# Reshaping a minibinder along the edge of an acetyltransferase

Let's begin with the surface our binder covers: an exposed strand, its backbone available for hydrogen bonds, and a hydrophobic patch beside it. The target is a GCN5 family acetyltransferase from Pseudoalteromonas.

Target sequence: MYSIKQGELKDIAIIEAQIPEFSSPKKLVDIRERLAQSHFLLLISFYHDEPIGYKLGYALSDDIFYSWLGAVLPAHRGHGLAQKMLNAQEAWVKQHHYQRIQVKTMNRFRAMLSMLIKNNYHIIDIEKAISSLDVKIRFEKALEYK

Starting binder: QEEERAERSLKRLRERLSGLLDAGLIASFRVRFRNGNFTIYISINDVSPEATEAVLERLVEALDAAVAEFKQ

Every structure and every verdict on binding here comes from calculation, with no experiment behind it.

The binder has 72 residues, so any residue numbered above 100 is the target's. The binder's second strand pairs with the target's between I124 and I130, while its second helix covers the neighboring side chains. Each trial alters the best design so far, which we'll call the baseline.

## K to V at position 71

K71, near the end of the second helix, lies against I130 and hydrogen-bonds to its backbone. With valine, predicted affinity is lower. The new side chain only grazes I130 and cannot make that bond, so it is probably too short for this spot.

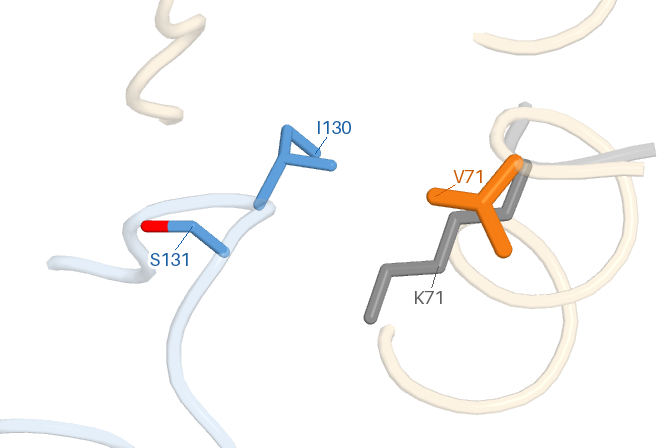
K to V at position 71, with the old side chain gray, the new one orange, and target I130 and S131 blue. Each close-up shows one of several predicted models, with close polar atoms joined by dashes; the text follows the consensus of the predictions, so the two can differ.

## F to L at position 29

F29 sits in the first strand and has no lasting contact with the target. The calculation favors leucine, which joins the baseline. L29 makes no steady contact either, but I42 and L63 now meet I126, while K71 loses its hydrogen bond. The benefit may be indirect, through the binder's own packing.

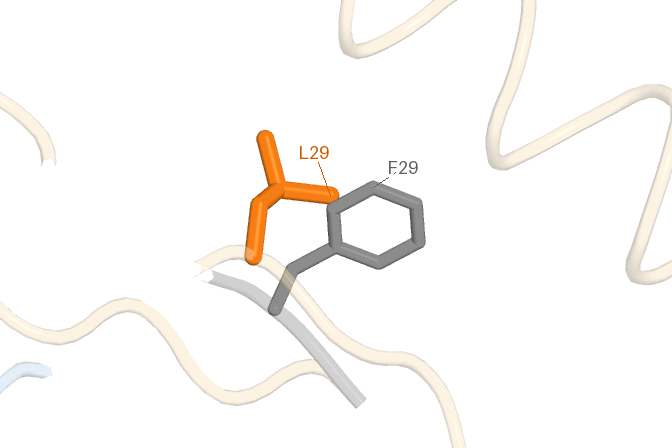
F to L at position 29, with no target residue near enough to draw.

## I to V at position 42

In the pairing strand, I42 meets I126 through both backbone and side chain. Valine leaves predicted affinity about where it was, and we keep the baseline, as with every tie. Both contacts survive, suggesting the extra carbon is dispensable.

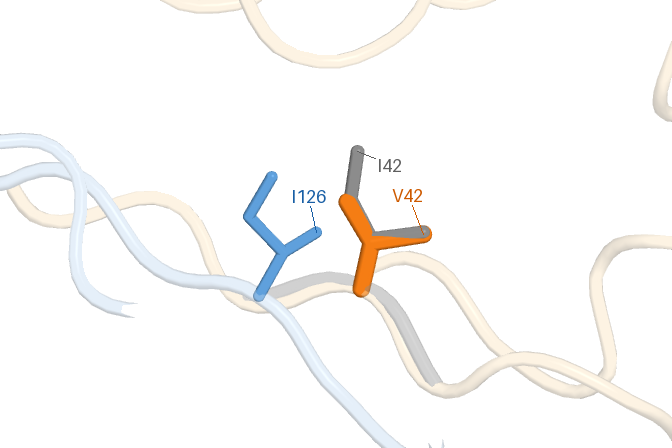
I to V at position 42, beside target I126.

## F to V at position 38, T to G at position 52

Strand residue F38 pairs with and leans on I130, and helix residue T52 touches I117 and I123. Together, the changes make no real difference to the prediction. V38 keeps both interactions. G52 hardly reaches I123, but new hydrogen bonds from D46 and V47 to H122 may compensate.

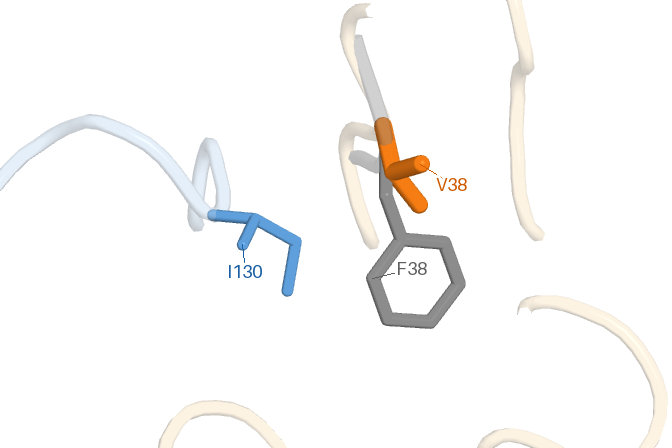
F to V at position 38, beside target I130.

## V to L at position 60

From the helix, V60 rests against N107 and V135. The leucine variant is predicted to bind about equally well. It has the same partners, so there seems to be room to spare.

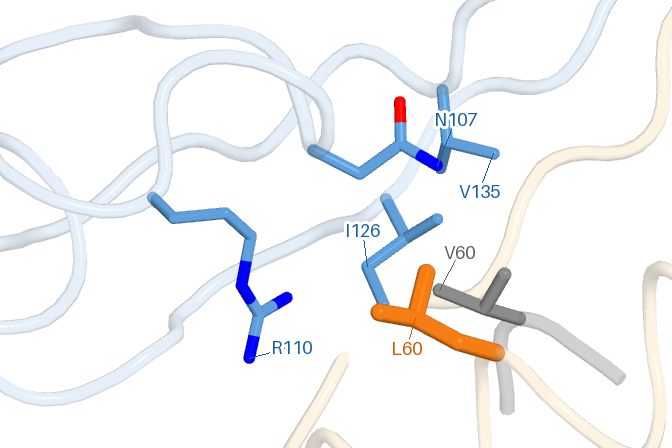
V to L at position 60, among target N107, R110, I126 and V135.

## K to R at position 71

Back to K71, which now simply touches I130. The calculation has no preference between it and arginine. R71 keeps the contact and restores the hydrogen bond, hinting that reach matters more than that bond.

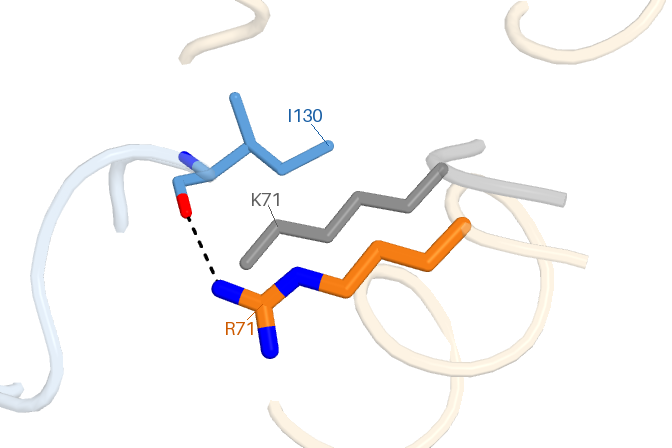
K to R at position 71, next to target I130.

## I to L at position 40, L to N at position 63

I40 pairs with the backbone of K128, while L63 covers I126 and K128 from the helix. Predicted affinity is far lower with these changes. The strand pairing slips by two residues, putting L40 opposite I126, and N63 touches V135 instead. Losing hydrophobic cover is a plausible cause, but we cannot separate the changes.

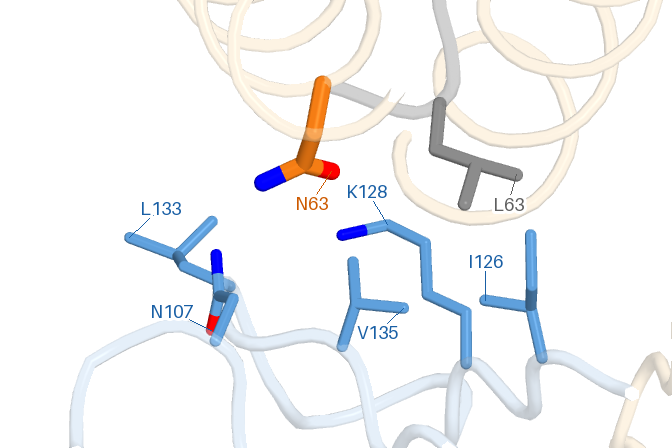
L to N at position 63, with target N107, I126, K128, L133 and V135.

## I to R at position 40, Y to L at position 41

Again we change I40, the partner of K128, now with its neighbor Y41, which lies on E127. This pair is strongly disfavored by the calculation. R40 pairs with I126, and L41 only brushes I124 and D125. A charge against hydrophobic I126 could be costly, though either change may be responsible.

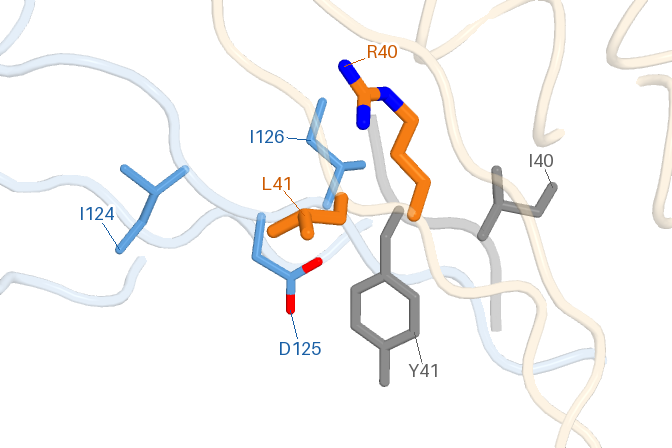
I to R at position 40 and Y to L at position 41 near target I124, D125 and I126, with the old binder laid onto the new pose.

## Y to R at position 41

Now Y41, against E127, changes alone. The design is predicted to bind better and becomes the baseline. R41 forms a salt bridge with D125, and the binder shifts so that G36 replaces F38 as the backbone partner of I130. A flexible polar side chain may suit this arrangement, but we cannot assume the bridge explains the gain.

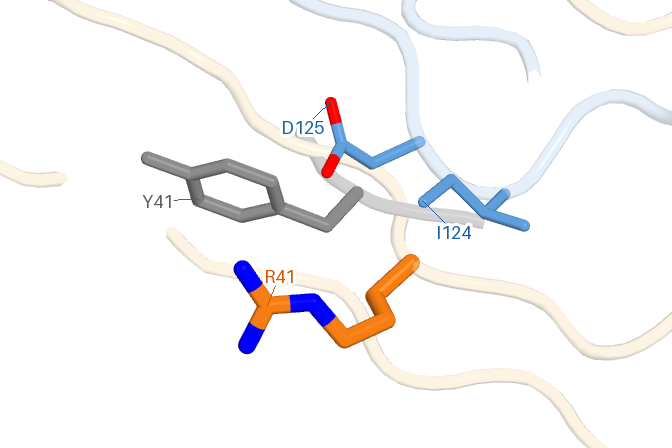
Y to R at position 41 near target I124 and D125, with the old binder superimposed on the new pose.

## L to A at position 56

Helix residue L56 nestles among L113, I123 and I137. With alanine, the design is predicted to bind far worse. The calculation can no longer place the binder reliably, so there are no new contacts to read. A methyl group probably cannot fill this hydrophobic patch.

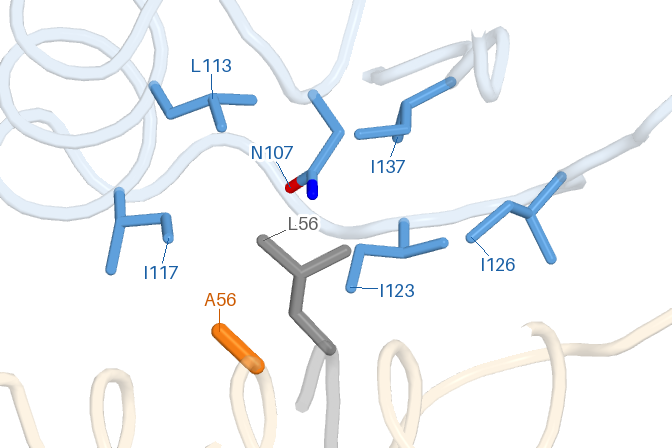
L to A at position 56, laid onto the earlier pose, with target residues including L113, I123 and I137.

## R to A at position 58

R58 is on the same helix but has no regular target partner. Predicted affinity holds steady with alanine, which has none either. The salt bridge between R41 and D125 disappears, apparently at little cost.

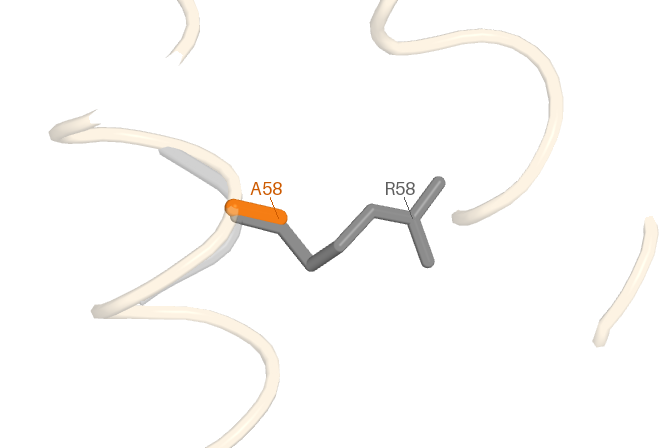
R to A at position 58, with no target residue close enough to show.

## D to E at position 64, V to Q at position 67

Farther along the helix, D64 forms a salt bridge with K128, and V67 touches K128 and I130. The result is a much lower predicted affinity. The binder shifts, E64 loses contact, and G36 no longer pairs with I130. Q67 gains hydrogen bonds to K128, I130 and S132, but these may be a poor trade for a compact hydrophobic side chain.

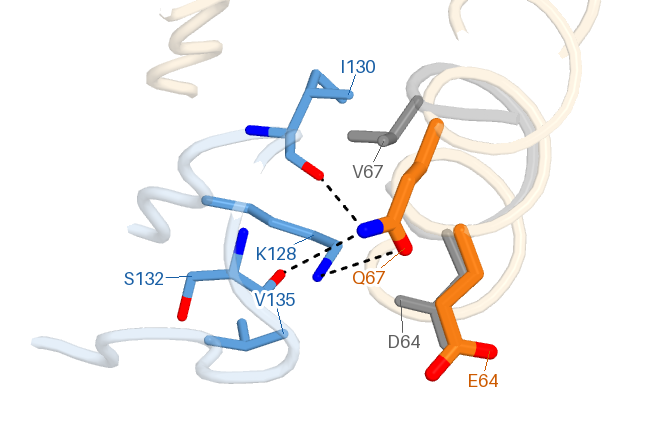
D to E at position 64 and V to Q at position 67, with target K128, I130, S132 and V135.

## V to Y at position 60

In this baseline, V60 touches V135. Tyrosine is neither favored nor disfavored by the calculation. Its ring also reaches N107 and I126, but L56 loses L113, so gains and losses may cancel.

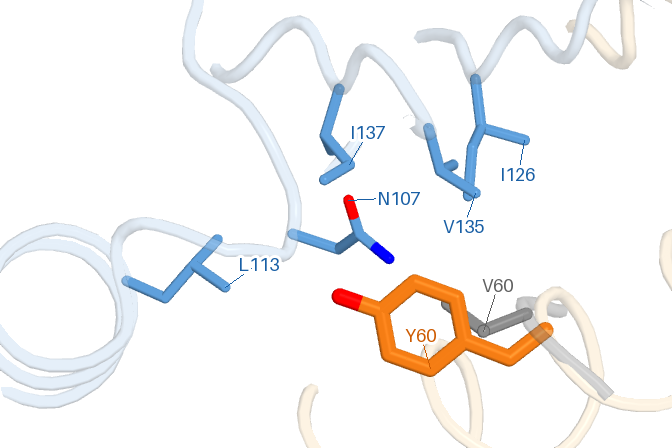
V to Y at position 60, among target N107, L113, I126, V135 and I137.

## R to E at position 41

What happens if we reverse the charge of R41, the salt-bridge partner of D125? Predicted affinity is essentially unchanged. E41 still lies against D125 without the bridge, suggesting that a long polar side chain of either charge will serve.

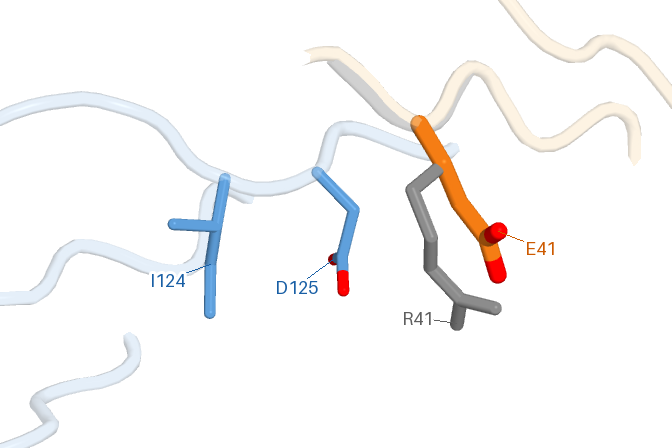
R to E at position 41, beside target I124 and D125.

## E to V at position 53, L to N at position 59

On the helix, E53 just skims I117, while L59 contacts I123 and I126. This variant is predicted to bind worse. V53 remains peripheral, N59 loses I123, and the strand returns to its original pairing. I suspect the polar asparagine among isoleucines, although the trial does not isolate it.

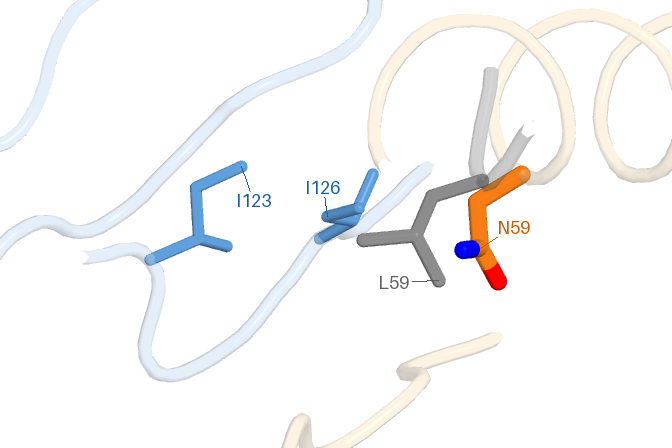
L to N at position 59, with target I123 and I126.

## G to K at position 36, I to Q at position 44

Loop residue G36 pairs with the backbone of I130, and strand residue I44 touches H122. Predicted affinity is higher, and both changes enter the baseline. K36 keeps the pairing and also rests on I130, as does F33. Q44 retains H122 and adds a hydrogen bond to the backbone of I123. Either change, or both, may help secure the ends of the strand.

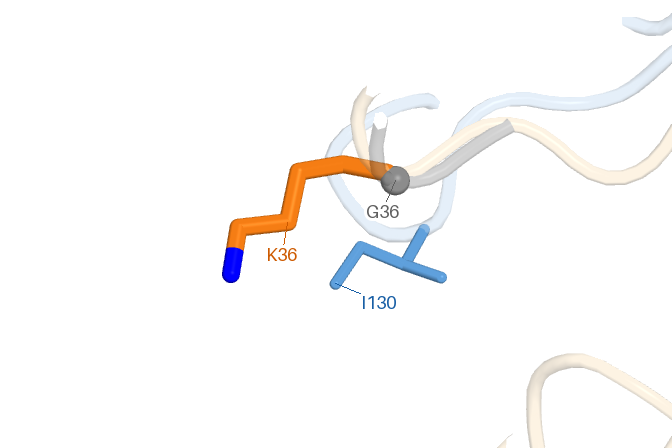
G to K at position 36, beside target I130.

## D to E at position 64

D64, still bridged to K128, now changes by itself. The calculation finds little difference. E64 keeps the salt bridge, which points toward Q67, or the combination, as the earlier problem, though the baseline has since changed.

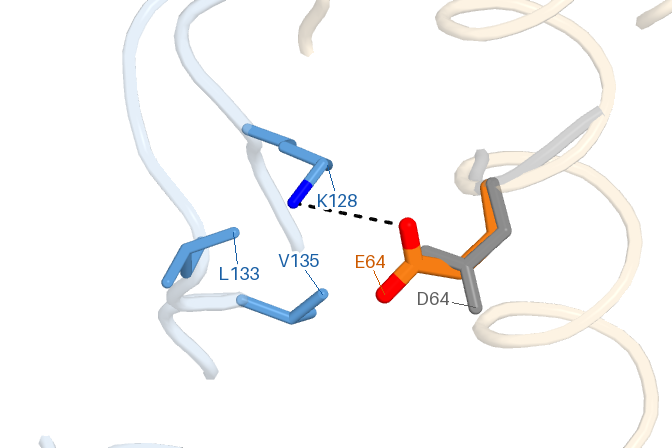
D to E at position 64, with target K128, L133 and V135.

## V to L at position 47

V47 touches H122 from the loop between strand and helix. With leucine, predicted binding is much the same. L47 loses that contact, but Q44 and D46 gain hydrogen bonds to H122, perhaps making up for it.

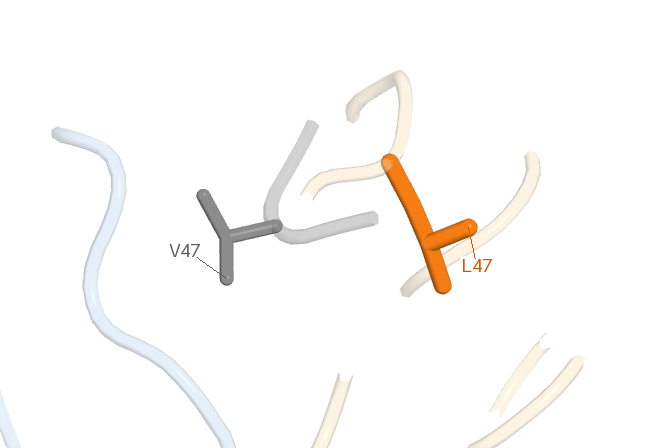
V to L at position 47, with the old binder laid onto the new pose and no target residue near enough to draw.

## What this target wants from a binder

Our best design carries F to L at position 29, G to K at position 36, Y to R at position 41 and I to Q at position 44. It is predicted to bind far better than the start, with a confidently modelled interface.

Final binder: QEEERAERSLKRLRERLSGLLDAGLIASLRVRFRNKNFTIRISQNDVSPEATEAVLERLVEALDAAVAEFKQ

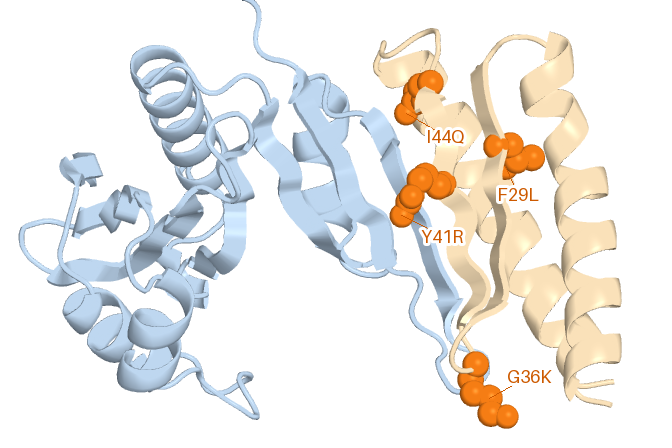
The final complex, with the target pale blue, the binder pale orange, and side chains that differ from the start as orange spheres.

The predictions favor a binder whose positions 36, 38, 40 and 42 pair with the backbones of I130, K128, I126 and I124. They favor lysine at 36 and glutamine at 44, tested only together, a long polar residue of either charge at 41, and leucine at 29, away from the interface.

On the helix, they favor a hydrophobic face. L56 is the clearest case, while the evidence for L59, L63 and V67 comes from paired changes. Either acidic residue at 64 can reach K128, a long side chain at 71 suits I130, and position 60 accepts more bulk without benefit.

What they disfavor is shortening 56 or 71, and probably making that helix face polar or putting a charge at 40. An extra hydrogen bond or salt bridge alone is no promise of higher predicted affinity.